Interviewer: A tryptophan, the only one in the target, lies among the hydrophobic and basic side chains of this site. The target is a Myb/SANT-like domain-containing protein from Aphanomyces invadans, possibly just one domain of it.

Its sequence is: MTTSVKRRVFTEREDVLLLTQVSAEMPFLARRGKIMDVWDSVARNLATIGEFDRPQFDGKKAQARFLILLRDHRDNSNASRHASGAAENVTEKTILLDNLCNQVDEAKQEEGRRMTQ

The starting design, a 74-residue minibinder, is: DEEEEEDMLEAAYALIDLFQDAIKRGGVKSEKAMELLERLKKFVEKVMNGDNDGIDEEFDELMEEIWEFFFFNQ

Structure prediction before any mutation:
Amino acid sequence: MTTSVKRRVFTEREDVLLLTQVSAEMPFLARRGKIMDVWDSVARNLATIGEFDRPQFDGKKAQARFLILLRDHRDNSNASRHASGAAENVTEKTILLDNLCNQVDEAKQEEGRRMTQ
Amino acid sequence: DEEEEEDMLEAAYALIDLFQDAIKRGGVKSEKAMELLERLKKFVEKVMNGDNDGIDEEFDELMEEIWEFFFFNQ
């Protein structure tokens, strides 16, 4: 059920483009009520890139892919940590995800600190 | 139309997978995750039954709540 519905799976390049745009706009820092506005901006900017050929791509689809990428990256990083000393497959995508995962976690922790202070 | 509906369904199915995984991990957030999962499933059922009235706006609202779940609370 995973690959044939329609547009097909995201390519490595499309994921890198998405993650690069997320890094630039940081929708996870947006205020409540503005979050989807920033995600829509991410999607609009991606639509200007010819290599990101998805004409109906919008903020909700960008957000969905980002959440999946974060989940997969976190799971994969745990497996690599247990392999201890094994060379990781370091790619532009994994570098972006490692940085974004840290930023998302930091933003979530900062929000939690604000609520308790 | 059909291409847009397929795009929405693809995104919705990916999110259903995400929430099913979150529920397996448990905790207080699993109650909210189950709520959002059921709303996602009902959204998919609505689209598949051809009830396309206002589905784009409904999906936008769902995505706002989904993001808030992962970021701000329970």

How do they meet?

Designer: All structures and outcomes here are computed, not measured. The binder's first helix runs along target Lys61, Ala64, Ile68 and Arg71, while its third reaches that tryptophan, Trp39. Each trial mutates the best binder so far, which we call the reference.

Interviewer: The first trial changes Met8 to Glu, Glu10 to Asp, Leu18 to Gln and Trp67 to Met. Is binding predicted to improve?

Designer: No, it is far worse, with no reliable pose. In the reference, Leu18 rests on target Leu67, Ile68 and Arg71, and Trp67 fills a pocket that includes target Phe28, Ile35, Trp39 and Phe66. Met8 and Glu10 only graze the target. Lost hydrophobic packing is a plausible cause, though no mutation is isolated.

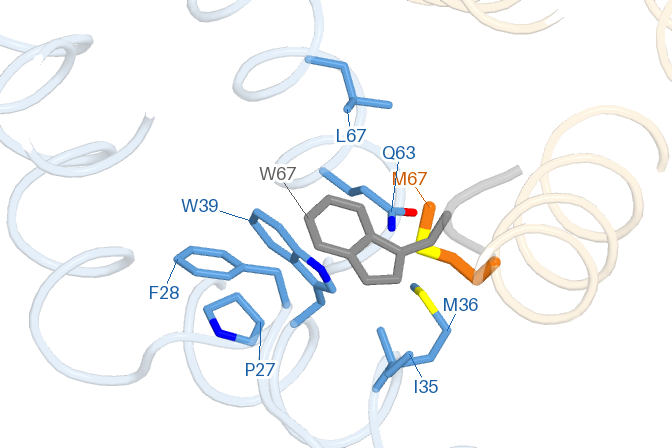
Trp67 to Met near target Phe28, Ile35 and Trp39, with the old side chain gray, the new one orange and target residues blue. Each close-up shows one of several predicted models, with close polar atoms joined by dashes; the discussion ignores those that don't recur across predictions.

Interviewer: Should Glu2 to Gln, Leu15 to His, Glu68 to Val and Phe71 to Ile count as a predicted downgrade?

Designer: No, an upgrade, and all four enter the reference. His15 keeps the contact with target Ala64 and adds a hydrogen bond to target Gln63. Val68 packs against target Arg32, which the glutamate hardly reached. Ile71 keeps target Val104 but leaves Phe28 and Ala107, and position 2 has no lasting contact. The pose also shifts, with binder Glu10 gaining a salt bridge and Asp17 losing one, so the credit stays with the set.

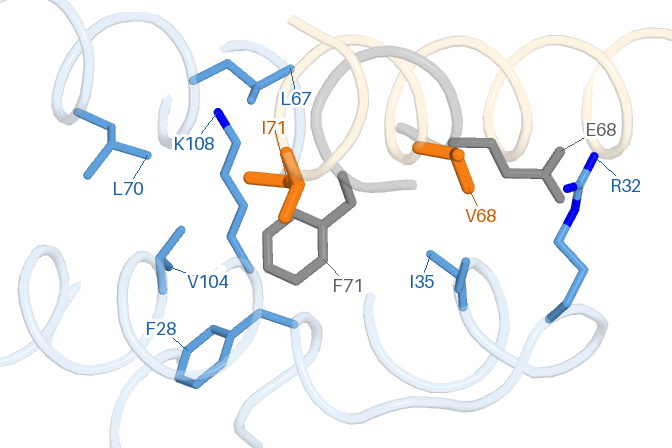
Phe71 to Ile and Glu68 to Val, with target Phe28, Arg32 and Val104.

Interviewer: How does Arg25 to Lys change the expected affinity?

Designer: It probably leaves it unchanged, so Arg25 stays. Either side chain forms a salt bridge from the first helix to target Asp75. Lysine avoids the like charge of target Arg71 but also stops packing against it, and those effects may cancel.

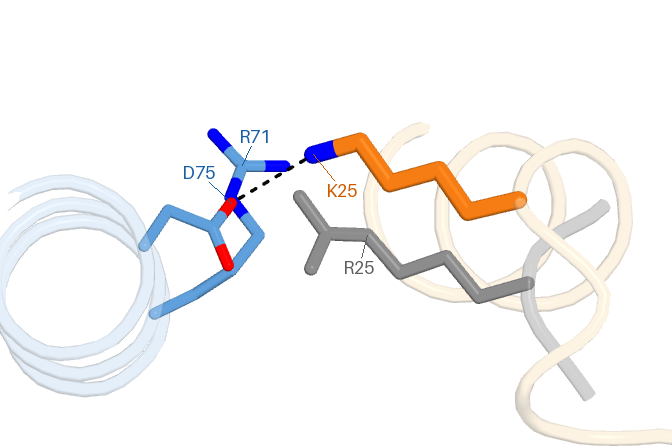
Arg25 to Lys beside target Arg71 and Asp75.

Interviewer: True or false: Phe70 to Gly is predicted to favor binding.

Designer: False; the variant does worse. Phe70, on the third helix, covers target Leu67, and glycine has no side chain to do that. Glycine may also loosen the helix.

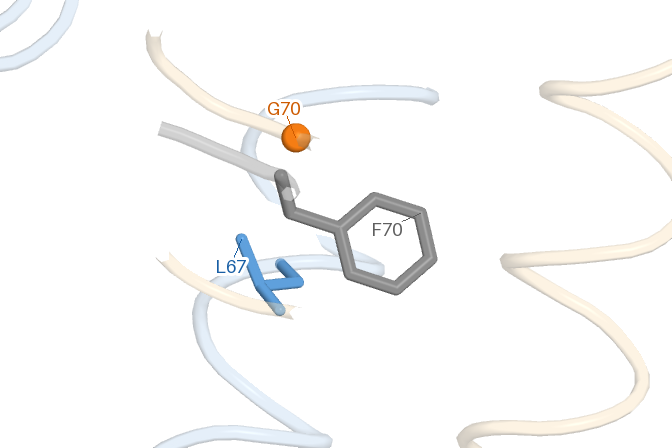
Phe70 to Gly beside target Leu67.

Interviewer: Does the modelled binder bind better with Phe70 to His?

Designer: No, about the same, and Phe70 stays. Histidine still lies against target Leu67. Taken with glycine, this suggests that a ring covering the leucine is useful even when it is more polar.

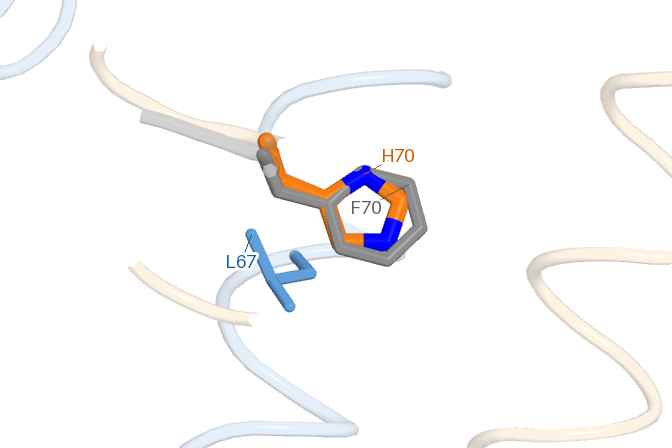
Phe70 to His beside target Leu67.

Interviewer: Is Trp67 to Val with Phe72 to Lys a computed downgrade?

Designer: Yes, a large one. Valine keeps only target Ile35 and Gln63, losing the pocket's aromatic residues. Lys72 gives up packing against target Lys108 and Glu111 and sits near the like charge of target Arg32. An underfilled pocket and repulsion could both contribute.

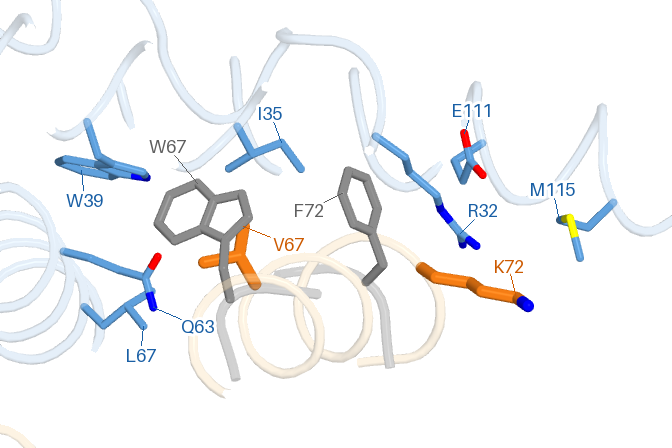
Trp67 to Val and Phe72 to Lys, with target Arg32, Ile35, Trp39 and Glu111.

Interviewer: What do Ile23 to Leu and Trp67 to Phe do to predicted affinity?

Designer: They probably raise it, and both are carried forward. Phenylalanine touches the same target residues as tryptophan: Pro27, Phe28, Ile35, Trp39, Gln63, Phe66 and Leu67. The smaller ring may fit more comfortably. Position 23 has no steady contact before or after, but its contribution cannot be separated.

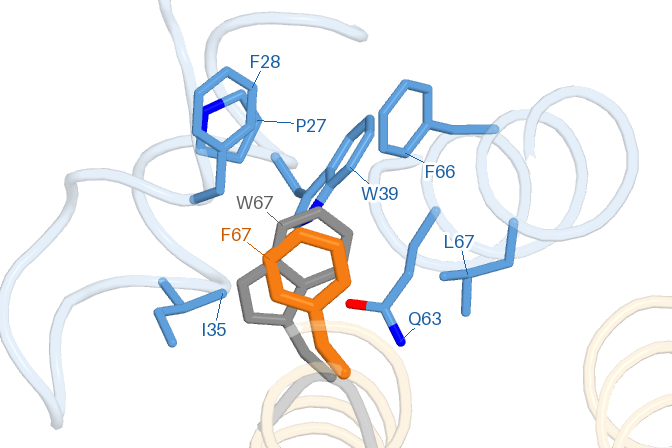
Trp67 to Phe among target Phe28, Ile35, Trp39 and Phe66.

Interviewer: True or false: Ala11 to Trp, Asp21 to Glu, Phe59 to Gln and Phe67 to Ile would favor modelled binding.

Designer: False; they are predicted to disfavor it strongly. Ile67, like valine, reaches only target Ile35 and Gln63, and Glu21 loses the salt bridge to target Arg71. Trp11 trades target Lys60 and Lys61 for Gln63 and Ala64, while Gln59 stays against target Lys60. Poor pocket filling is again one suspect among several.

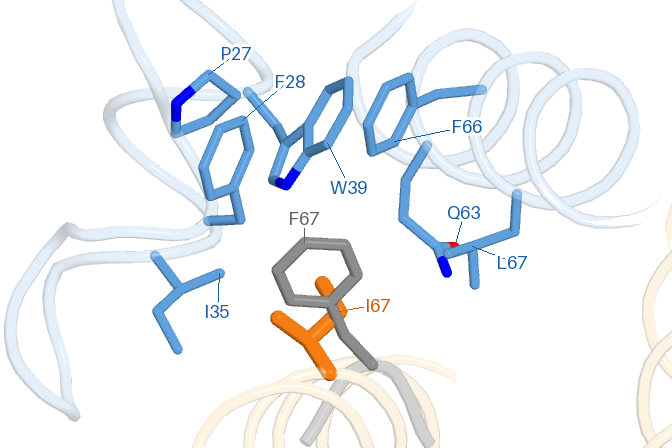
Phe67 to Ile among target Ile35, Trp39 and Gln63.

Interviewer: Is binding expected to be better with Phe59 to Leu alone?

Designer: No, worse. Both side chains pack from the third helix against target Lys60, so the contacts do not explain the difference. Perhaps a flat ring covers the lysine's hydrocarbon stem better.

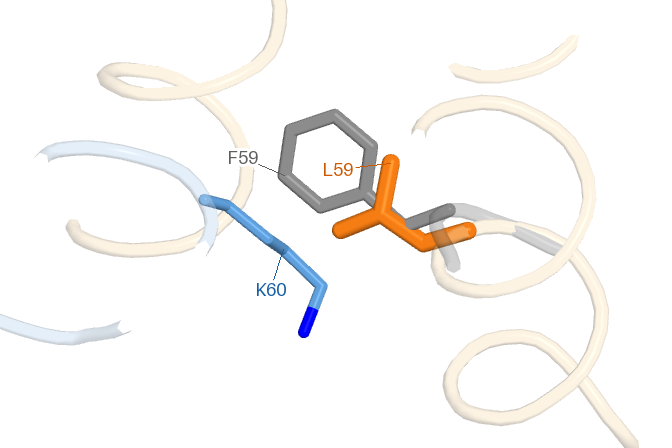
Phe59 to Leu beside target Lys60.

Interviewer: Should we consider Glu3 to Gln a predicted downgrade?

Designer: No, an upgrade, and Gln3 joins the reference. Near the start of the first helix, Glu3 touches target Gln56 and forms a salt bridge with target Lys6. Glutamine merely brushes Gln56, so the contacts offer no reason for the gain. It might ease repulsion within the binder's very acidic opening stretch.

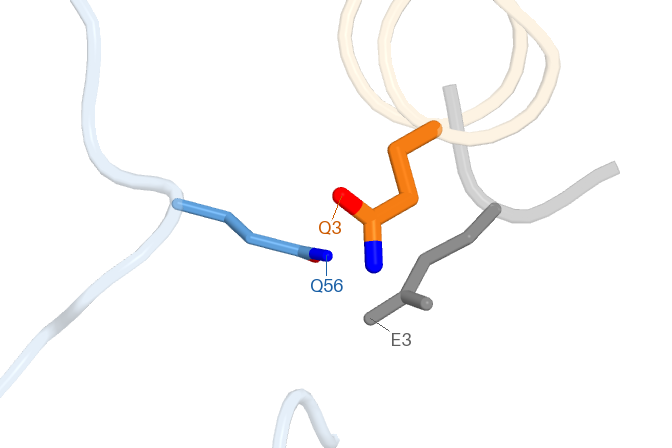
Glu3 to Gln near target Gln56, with the old binder laid onto the new pose.

Interviewer: How does computed affinity respond to Glu6 to Gln, Asp7 to Ser, Leu18 to Phe and Phe59 to Gln?

Designer: It probably falls. Ser7 replaces a salt bridge to target Lys61 with hydrogen bonds to that lysine and the backbone of target Gln56. Phe18 exchanges target Ala64 for Arg71, Gln59 still meets target Lys60, and position 6 loses a marginal contact. Binder Phe70 also comes off target Leu67, so there are several possible causes.

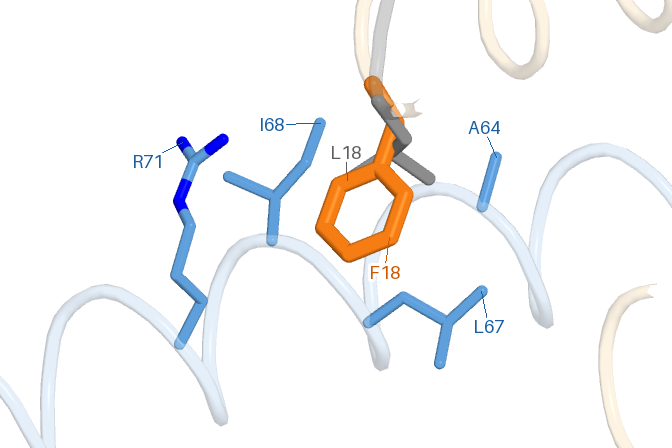
Leu18 to Phe with target Ala64, Leu67, Ile68 and Arg71.

Interviewer: True or false: the predictions favor binding with Glu10 to Lys, Met63 to Asp, Glu64 to Phe and Phe72 to Tyr.

Designer: False; the variant is far worse and has no trustworthy pose. In the reference, Glu10 pairs with target Lys61, Met63 lies against target Met36 and Lys60, and Glu64 hydrogen-bonds to the target backbone at Gly33 and Ile35. The replacements seem chemically ill suited to all three jobs. Tyr72 also adds a hydroxyl to a ring that sits by target Phe28 and Ala107.

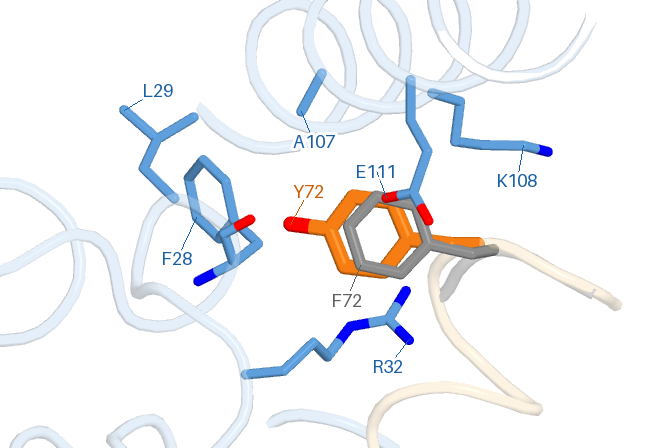
Phe72 to Tyr near target Phe28, Ala107 and Glu111, with the variant laid onto the earlier design's pose.

Interviewer: Does predicted binding improve with His15 to Ser, Arg25 to Lys, Met63 to Leu and Glu64 to Asp?

Designer: No, it gets much worse. Ser15 loses target Gln63 and Ala64. The shorter Asp64 keeps its hydrogen bonds but no longer reaches target Arg32. Leu63 retains methionine's contacts, and Lys25 was neutral alone, so suspicion leans toward positions 15 and 64, without proof.

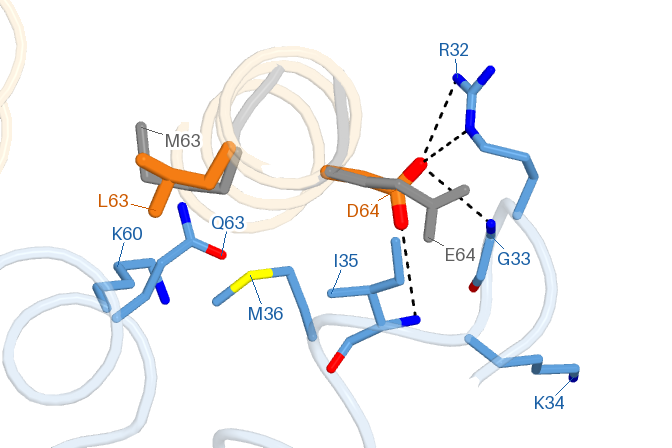
Glu64 to Asp and Met63 to Leu, with target Arg32, Gly33, Ile35 and Met36.

Interviewer: Is Leu37 to Ile an expected step down from the reference?

Designer: Yes, a downgrade. Neither residue makes steady contact with the target from this second-helix position, so the interface gives no explanation. Isoleucine branches close to the backbone and may suit the helix or its packing less well.

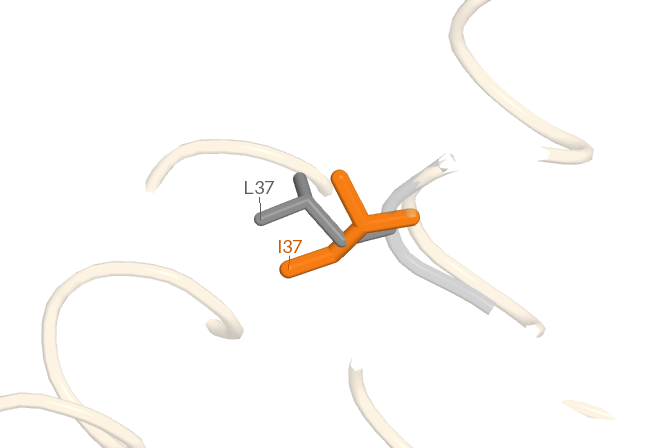
Leu37 to Ile, with no target residue close enough to draw.

Interviewer: How do Glu5 to His and Ala14 to Gln affect modelled affinity?

Designer: They probably leave it where it is, and neither is kept. Position 5 stays off the target, and Gln14 only skims target Lys61 and Ala64, much as alanine skims the latter. Neither appears to add a substantial interaction.

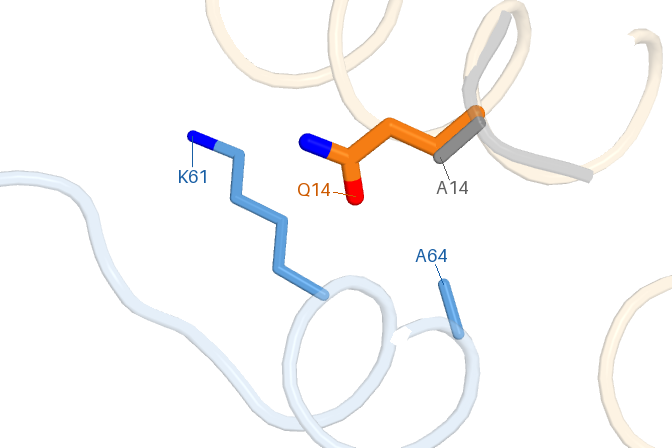
Ala14 to Gln near target Lys61 and Ala64.

Interviewer: True or false: Ala14 to Glu with Phe67 to Tyr is expected to favor binding.

Designer: False; predicted binding is far worse. Glu14 now packs against target Ala64 and Ile68. Tyr67 gains a hydrogen bond to the backbone of target Phe28 but loses target Pro27, Phe66 and Leu67. The hydroxyl may displace the ring, and a charge against hydrophobic residues may also be costly.

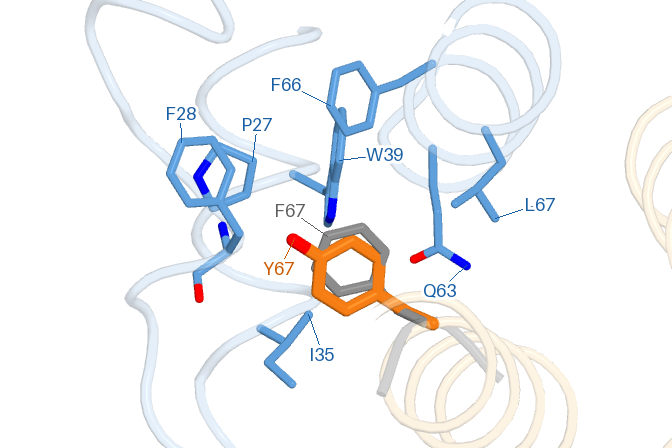
Phe67 to Tyr among target Pro27, Phe28, Trp39 and Phe66.

Interviewer: Do Glu6 to Arg, Asp7 to Glu, Ala11 to Ser and Phe59 to Asn amount to a predicted downgrade?

Designer: Yes, a severe one, although the contacts change too little to explain it. Glu7 keeps the salt bridge to target Lys61, Ser11 loosens against target Lys60, Asn59 still touches that lysine, and Arg6 has no lasting partner. Losing the ring at 59 may matter, as the leucine variant suggests, and so may adding positive charge near a basic surface.

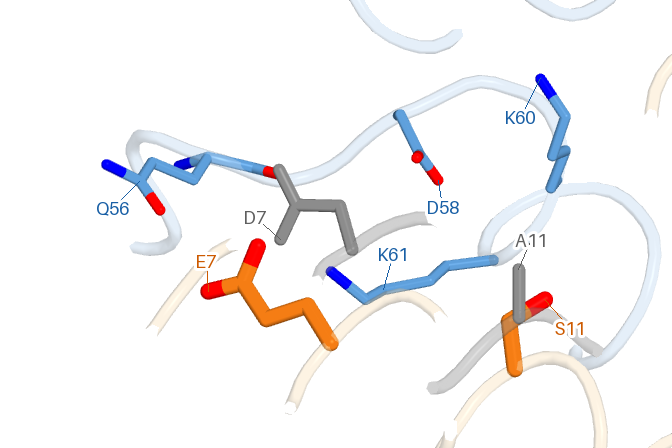
Asp7 to Glu and Ala11 to Ser, with target Gln56, Lys60 and Lys61.

Interviewer: What happens to expected affinity with Glu10 to Ser, Phe59 to Asp, Val68 to Ser and Ile71 to Val?

Designer: It probably drops sharply, and no dependable pose emerges. The set removes the charge that pairs with target Lys61 and shrinks side chains resting on target Lys60, Arg32, Leu67 and Val104. Those losses may add up.

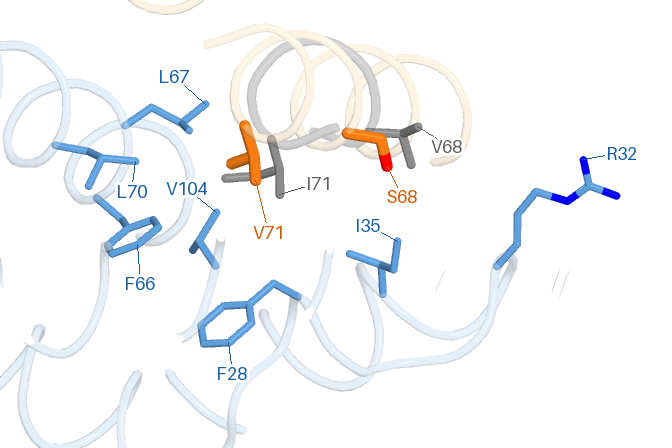
Ile71 to Val and Val68 to Ser near target Arg32, Leu67 and Val104, with the variant laid onto the earlier design's pose.

Interviewer: True or false: Phe59 to Tyr and Ile71 to His would favor computed binding.

Designer: False; the pair does far worse, and its pose is uncertain. Ile71 sits against target Leu67 and Val104, a hydrophobic patch that may reject polar histidine. The added hydroxyl at 59, near target Lys60, could also be responsible.

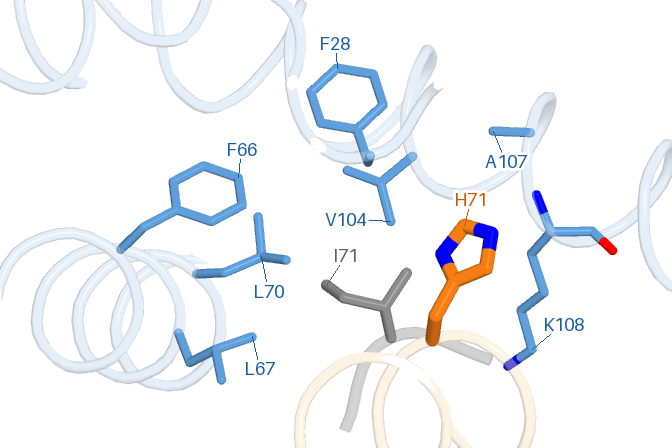
Ile71 to His near target Phe28, Leu67 and Val104, with the variant laid onto the earlier design's pose.

Interviewer: Which design comes out best overall?

Designer: The one carrying Glu2 to Gln, Glu3 to Gln, Leu15 to His, Ile23 to Leu, Trp67 to Phe, Glu68 to Val and Phe71 to Ile. It is predicted to bind far better than the start, with a confidently modelled interface.

Its sequence is: DQQEEEDMLEAAYAHIDLFQDALKRGGVKSEKAMELLERLKKFVEKVMNGDNDGIDEEFDELMEEIFVFFIFNQ

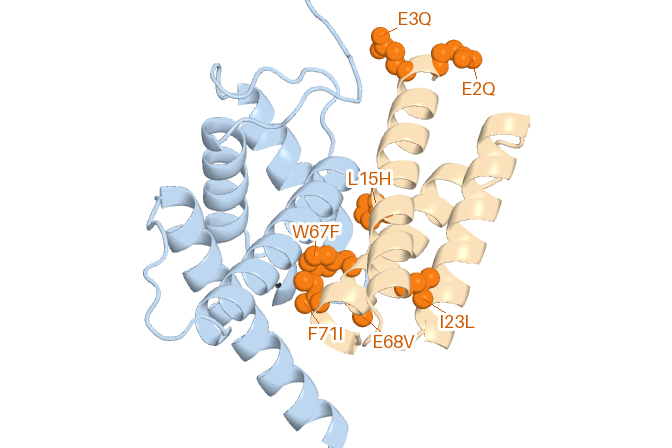
The whole final complex, target pale blue and binder pale orange, with side chains that differ from the start as orange spheres.

Interviewer: So what does this target want from a binder?

Designer: The predictions favor a nonpolar aromatic ring at binder position 67, with phenylalanine filling the pocket around target Trp39 in the best design. Along the same helix, they favor phenylalanine at 59 against target Lys60 and a ring at 70 over target Leu67, both supported by single mutations. Hydrophobic Met63, Val68, Ile71 and Phe72 extend that face, and Glu64 holds the target backbone, though their evidence comes from combined mutations.

On the first helix, the favored design has a small Ala11, a hydrogen-bonding His15 and a hydrophobic Leu18. Its charges complement the site: Asp7 and Glu10 meet target Lys61, Asp21 meets target Arg71, and either arginine or lysine at 25 meets target Asp75. From the third helix, Asp60 pairs with target Lys60. Not every salt bridge helps, since neutral glutamine is preferred at 3.

The predictions argue against glycine at 70, leucine at 59 and isoleucine at 37. Less certainly, because other mutations came with them, they also argue against valine, isoleucine, methionine or tyrosine at 67, and against polar or charged replacements at 63, 71 and 72.